# A nanobody interface with the molybdopterin synthase sulfur carrier subunit

The target was the molybdopterin synthase sulfur carrier subunit from Gammaproteobacteria.

Target sequence: MTALTVHCLGAFRDLGDSFTIDVDDVTVGAIRDEVSRHLLALNRSDLDGVLKRSIFAEGDELLKDHATVSGSEISLLPPVAGG

Starting nanobody, numbered sequentially rather than by an antibody scheme: DVQLVESGGGLVQPGGSLRLSCAASGFTFSINMMSWFRQAPGKEREFIGAIIIDLDKAYYAVSEKGRFTISRDNSKNTLYLQMNSLRPEDTAVYYCAAKDTDTLGWDEEDFNYWGQGTLVTVSS

Computed backbone of the complex, before any changes:
């Protein structure tokens, strides 16, 4: 298990500035799955559609779902326009 | 209509620097992302990085971290690519791209506005 801090932006700010997840697999795909489980635990599965359309960055580097996170923090970037 | 016009390409020596500009015009609706791509001879078009407009922040592909910097003039719709420590492998046509959809994907097919490109040649 690796602990990661997920920084919340845009639509995810309702969850606070950040939250922590524990993952065995540090690929962005696995992280996205664990974020979905976190939303379920918070009774916020209403955000799953936004999550599906969201992307992840480590610092200023965009990461595809097959990429791995090398540090302990990641940013969750939701879609921005269109509301 | 949206138009993107790149400029600033040319011949530069290895180790040199070059700044490319992309002048954007004709936006009658929100642009979500503006980006730089490049295409070397015989290769696929490659994402360099982008600014996500709502965040006013640049993000990059991993491969060119530290040598290239993307910025935008906030008073104009002009995107810049500052390239330092240039190498012959950086020889390519450099393209500006933009999209007005709410998705944040950064593959070539995710962008619906493209400039015609500006050639950068790195050679002694």
């Amino acid at each position: 298990m690796t602990a990661l801090t997920v920084h919340c932006l845009g639509a995810f700010r309702d969850l606070g500035d950040s939250f922590t997840i524990d993952v065995d697999d540090v690929t962005v795909g696995a992280i996205r799955d664990e974020v979905s489980r976190h939303l379920l635990a918070l009774n916020r599965s209403d955000l799953d559609g936004v999550l599906k359309r969201s992307i992840f960055a480590e610092g200023d580097e965009l990461l595809k779902d097959h990429a791995t996170v090398s540090g302990s923090e990641i940013s969750l970037l939701p879609p921005v326009a269109g509301g | 209509d949206v138009q993107l016009v790149e400029s600033g390409g040319g011949l530069v020596q290895p180790g040199g620097s070059l700044r490319l500009s992309c002048a954007a015009s004709g936006f009658t609706f929100s642009i979500n992302m503006m980006s730089w791509f490049r295409q070397a001879p015989g290769k696929e078009r490659e994402f360099i990085g982008a600014i996500i407009i709502d965040l006013d922040k640049a993000y990059y592909a991993v491969s060119e971290k530290g040598r290239f910097t993307i910025s935008r003039d906030n008073s104009k719709n002009t995107l810049y690519l500052q390239m330092n420590s240039l190498r012959p492998e950086d020889t390519a046509v450099y393209y500006c791209a933009a999209k007005d959809t709410d998705t944040l994907g950064w593959d070539e097919e995710d962008f619906n506005y493209w400039g015609q490109g500006t050639l950068v040649t790195v050679s002694s």

All structures were predicted, and every effect reflects a computed assessment of the interface rather than a measurement.

## CDR2 and CDR3 around target L62

The first design, Y59→R, was predicted to be very harmful. In the binder's CDR2, Y59 had rested against target A57, D60, L62 and L77; with arginine, no reliable complex emerged. This largely nonpolar patch probably suited a ring better than a flexible, charged chain. The starting nanobody remained the running best.

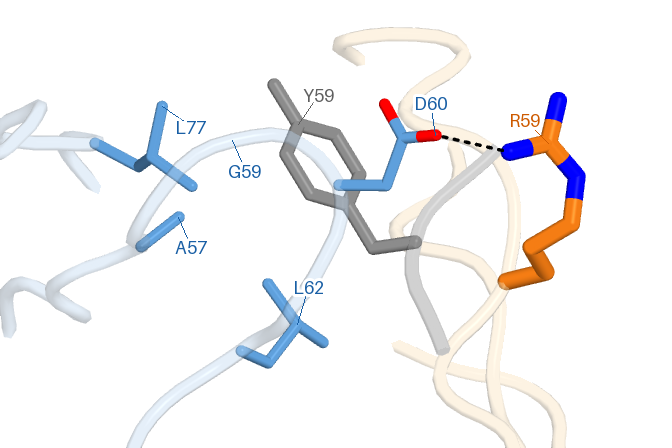
Y59→R near target A57, D60, L62 and L77, with the old side chain gray, the new one orange and target residues blue. The close-ups each come from a single predicted structure, whose polar contacts are dashed; the text goes by what most predictions agree on, which may be fewer bonds.

D54→Y/W106→L was predicted to be helpful and became the running best. In CDR2, Y54 kept the aspartate's contact with target V80 and also reached P78, hydrogen bonding to its backbone. In CDR3, L106 retained target I55, L62 and K64 but gave up L63, while binder D102 and L104 gained backbone hydrogen bonds to target R53. This comparison alone could not divide the credit between the mutations.

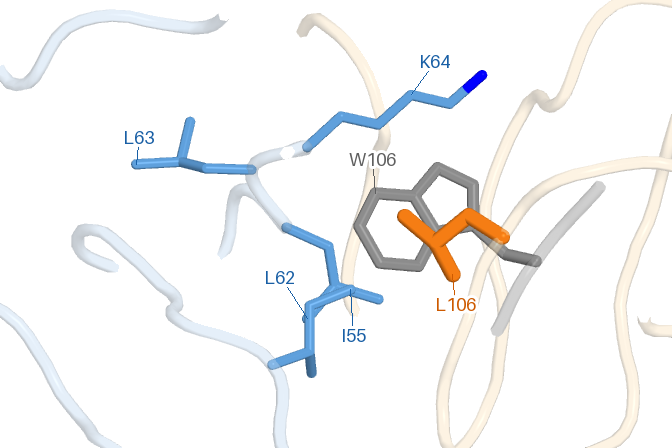
W106→L beside target I55, L62, L63 and K64.

## The loops facing target R53 and P78 to V80

The CDR3 pair D102→G/T103→S was predicted to be harmless but brought no gain, so it was not kept. Glycine lost the aspartate's salt bridge and hydrogen bond to target R53, whereas serine still touched R53 as threonine had. Binder N32 picked up target P79. The salt bridge appeared dispensable here.

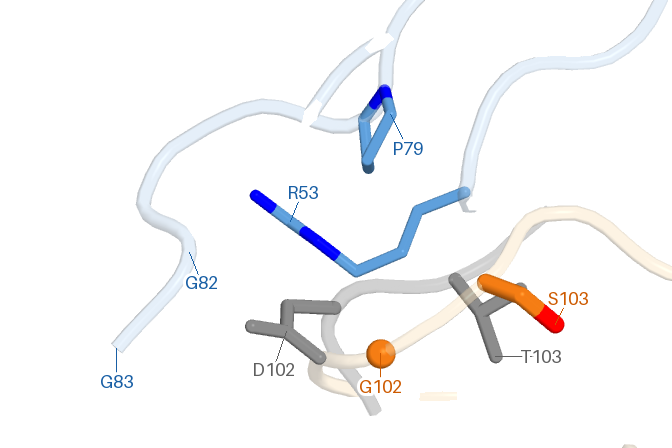
D102→G/T103→S with target R53, P79, G82 and G83.

For I52→T/T103→V, the prediction was very harmful, and the nanobody could not be placed with confidence. Binder I52 had only grazed target L62 and L77, and T103 had leaned on target R53. Either added polarity near the leucines or the loss of a hydroxyl near the arginine could have been responsible.

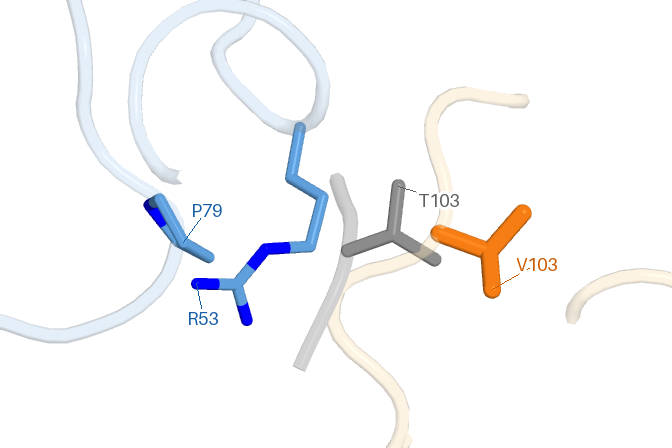
T103→V beside target R53 and P79.

N32→F/Y54→G was predicted to be severely harmful, leaving no dependable binding pose. N32, in the binder's CDR1, had made only marginal contact with target P79 and V80. Glycine removed the Y54 side chain that had engaged target P78 and V80, a plausible cost, although the bulky phenylalanine may also have interfered.

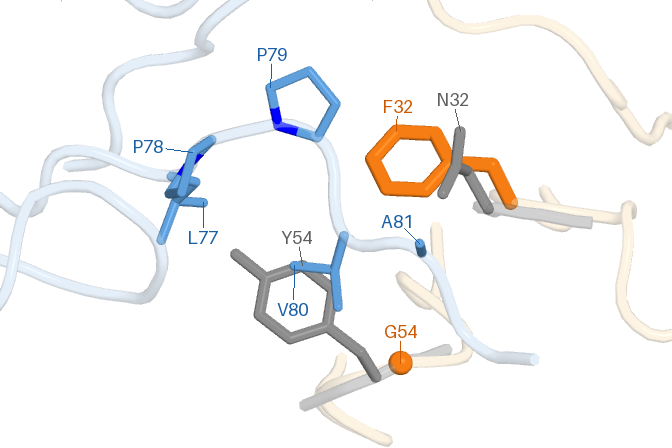
N32→F/Y54→G along target L77 to A81.

Combining T103→D/L106→E was predicted to be very harmful. Binder D103 slipped away from target R53, and E106 kept target K64 but lost I55 and L62. The hydrogen bonds from binder D102 and L104 to R53 disappeared too. Despite the nearby positive charges, acidic side chains seemed a poor exchange for nonpolar packing and backbone pairing.

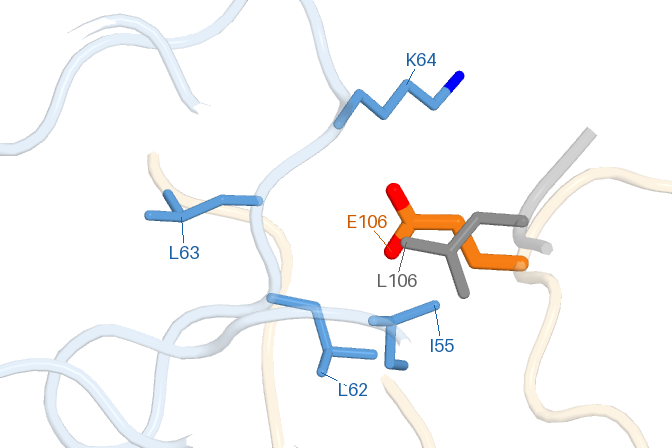
L106→E among target I55, L62, L63 and K64.

On its own, T103→S was predicted to be harmless, and the running best stayed unchanged. Serine merely brushed target R53, where threonine had sat closely, and binder Y54 gained target A81. The threonine methyl group apparently mattered little.

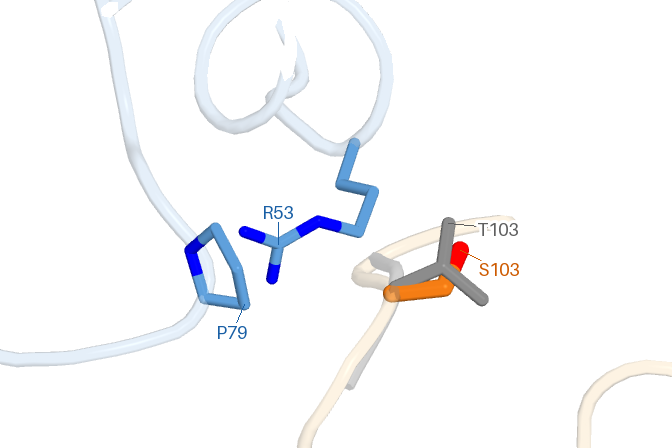
T103→S next to target R53 and P79.

The design I52→Y/L104→I was predicted to be strongly harmful. Binder Y52 reached target L77 and V80, but I104 touched only target R53. Leucine had covered target I55, L77, P78 and P79 and paired with the R53 backbone. The salt bridge from binder D107 to target K64 also broke. Isoleucine's branching near the backbone may have disturbed CDR3, or the larger tyrosine may have displaced it.

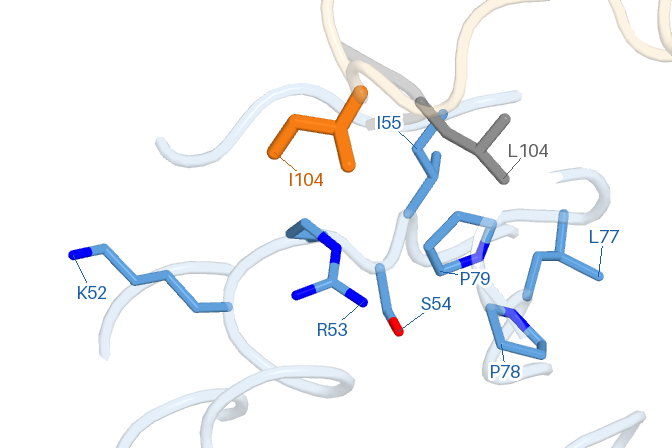
L104→I with target R53, I55, L77, P78 and P79.

## The CDR2 edge

Y54→D, which restored the starting residue, was predicted to be very harmful and gave no trustworthy complex. This single mutation showed that Y54 mattered in the L106 background, presumably through its packing and hydrogen bond at target P78. It also pointed to tyrosine as the source of the gain from D54→Y/W106→L.

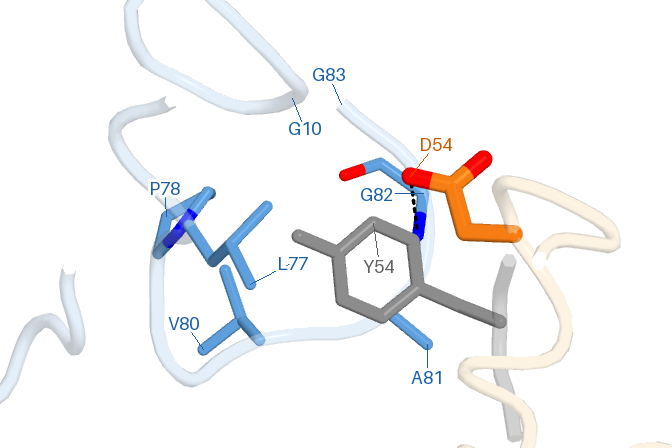
Y54→D near target G10, P78, V80 and A81.

At the neighboring position, L55→E was predicted to be highly harmful. Leucine had lain just within reach of target L9 and L77, and glutamate settled against L9. These contacts did not explain so large a loss, though placing a charge beside nonpolar residues may have been costly.

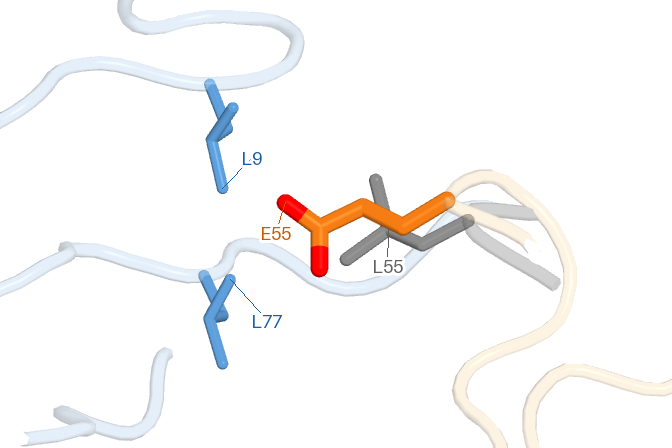
L55→E beside target L9 and L77.

A58→K was predicted to be very harmful, with no convincing placement of the binder. Alanine had scarcely met target D60, so lost contacts offered little explanation. Lysine might have disturbed the adjacent binder segment, where Y60 paired its backbone with target D60 and L62.

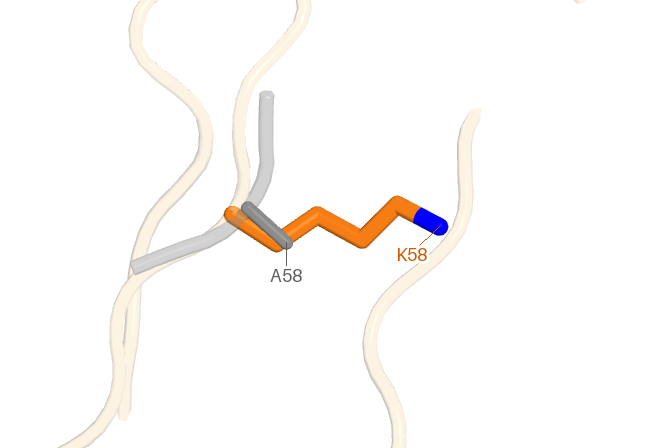
A58→K, with no target residue close enough to be drawn.

## CDR3 along target K52 to I55

A strongly harmful effect was predicted for Y54→I/L104→Q. Binder I54 kept target V80 but lost P78. Q104 formed hydrogen bonds to target R32 and the K52 backbone and touched R53 and I55, yet abandoned L77, P78, P79 and the backbone pairing with R53. The new polar bonds apparently could not repay the combined losses.

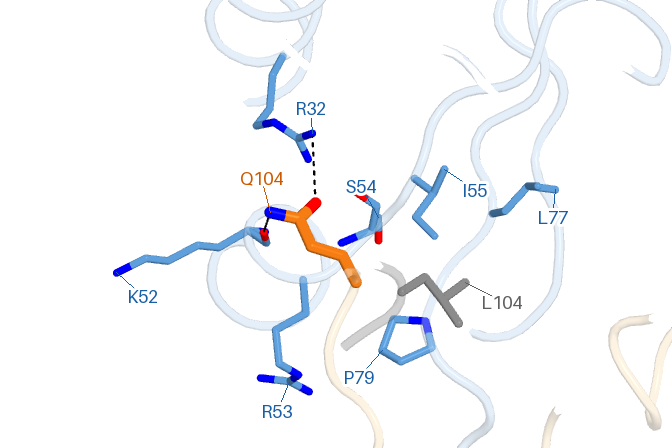
L104→Q among target R32, K52, R53, I55, L77 and P79.

G105→H was predicted to be helpful and joined Y54 and L106 in the running best. Glycine had made no lasting target contact, whereas histidine hydrogen bonded to the backbone of target K52 and lay against R53. Engaging an unused CDR3 position seemed to outweigh the accompanying loss of contacts from binder Y54 to target P78 and from binder D107 to target K64.

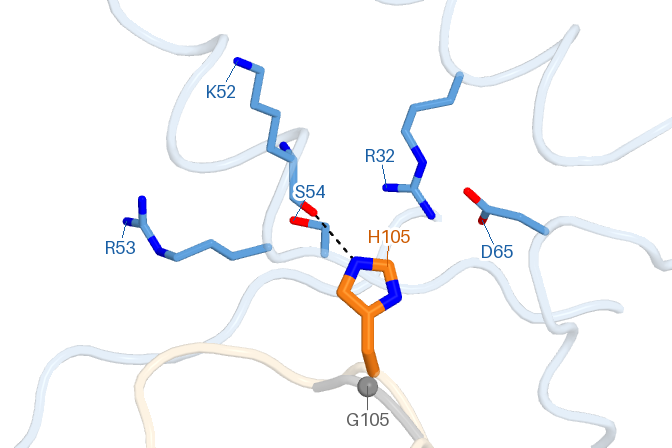
G105→H near target R32, K52, R53 and S54.

The pair Y59→R/L104→M was predicted to be harmful. Binder R59 bonded to the backbone of target G59 and retained D60 and L62, but lost A57 and L77. M104 preserved most of leucine's contacts, exchanging target L77 for S54, and binder T103 let go of target R53. Both mutated positions had withdrawn from L77, a possible cause, but neither mutation could be blamed alone.

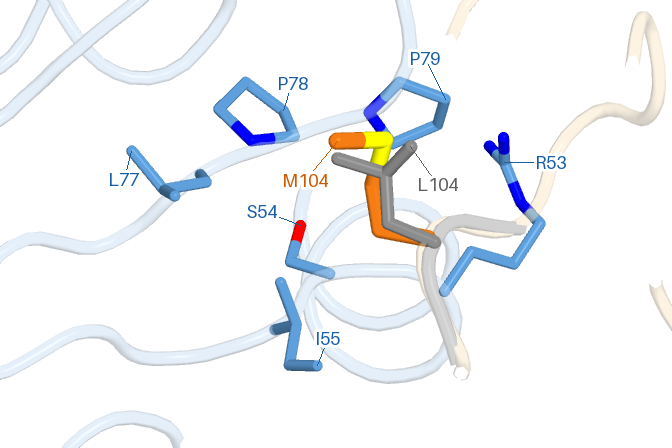
L104→M with target R53, S54, I55, L77, P78 and P79.

## The patches around target L62 and V80

L106→W, a return to the starting residue, was predicted to be helpful and was carried into the running best. Tryptophan held leucine's contacts with target I55, L62 and K64 and added L63. Binder Y54 gained target G10 and A81, and binder H105 gained target I55, although the salt bridge from binder D102 to target R53 was lost. The broad indole ring probably filled this surface better, suggesting that D54→Y/W106→L had succeeded despite its leucine.

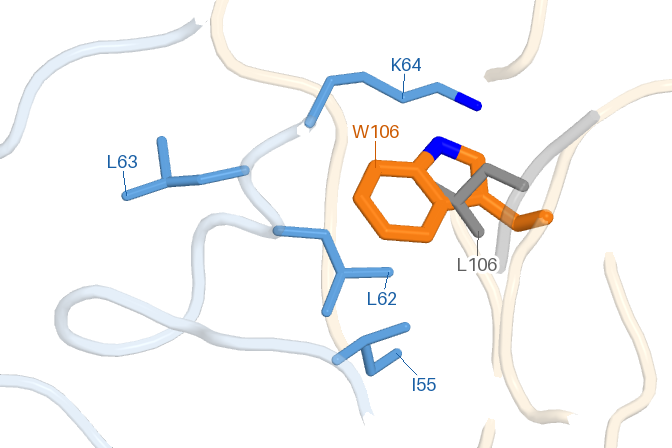
L106→W beside target I55, L62, L63 and K64.

Y59→N/D107→A was predicted to be severely harmful, and no reliable pose remained. The mutations removed the ring lying on target A57, D60, L62 and L77, along with a salt bridge to target K64 that was again present in the running best. The result agreed with a need for Y59, without isolating it.

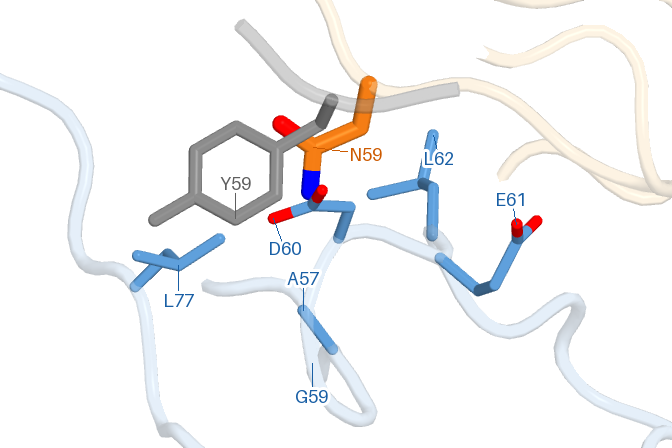
Y59→N near target A57, D60, L62 and L77.

Y54→E was predicted to be harmless but no better, and was not adopted. Glutamate retained target V80 while losing G10, P78 and A81. Elsewhere, binder N32 reached V80, and binder D102 traded its other R53 contacts for a salt bridge and touched target P79. The contrast with Y54→D may have reflected glutamate's greater length, or a CDR3 with H105 and W106 that depended less on Y54.

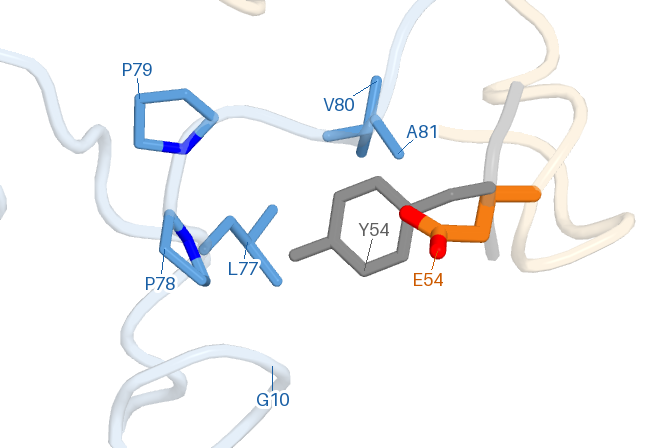
Y54→E with target G10, P78, V80 and A81.

## The whole interface

The best design overall carried D54→Y/G105→H relative to the start, with W106 restored. Its interface was modelled with confidence and predicted to be far better than that of the starting nanobody.

Final sequence: DVQLVESGGGLVQPGGSLRLSCAASGFTFSINMMSWFRQAPGKEREFIGAIIIYLDKAYYAVSEKGRFTISRDNSKNTLYLQMNSLRPEDTAVYYCAAKDTDTLHWDEEDFNYWGQGTLVTVSS

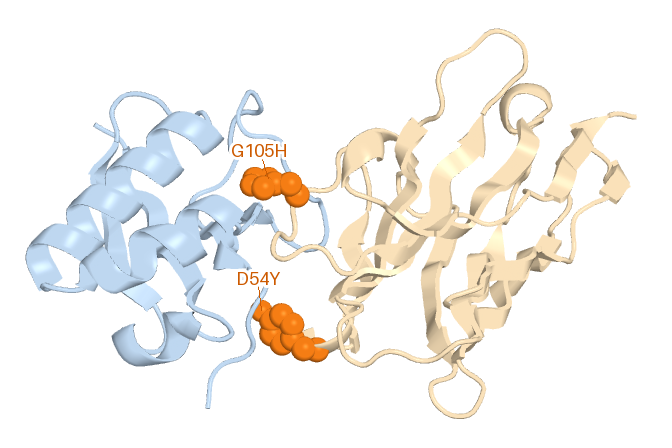
The final complex, with the target pale blue, the binder pale orange and the changed side chains, Y54 and H105, as orange spheres.

The predictions favored a binder that covered the target's nonpolar surface at I55, L62 and L77 to P79 with large hydrophobic side chains: tyrosine at binder position 59, leucine at 104 and tryptophan at 106. Backbone hydrogen bonds flanked this core, joining binder Y60 to target D60 and L62, and binder residues 102 to 104 to target R53. Binder H105 and Y54 each added a ring that could both pack and bond to the target backbone, at K52 and P78 respectively. Position 103 tolerated serine, and position 54 tolerated glutamate in the final background.

The predictions disfavored charge at binder positions 55, 58 and 59, and aspartate at 54 alongside L106. Designs that replaced I52 or L104, or put glutamate at 106, also fared poorly, although each carried a second mutation. Overall, new polar contacts were favored when they added to the nonpolar packing, and disfavored when they came at its expense.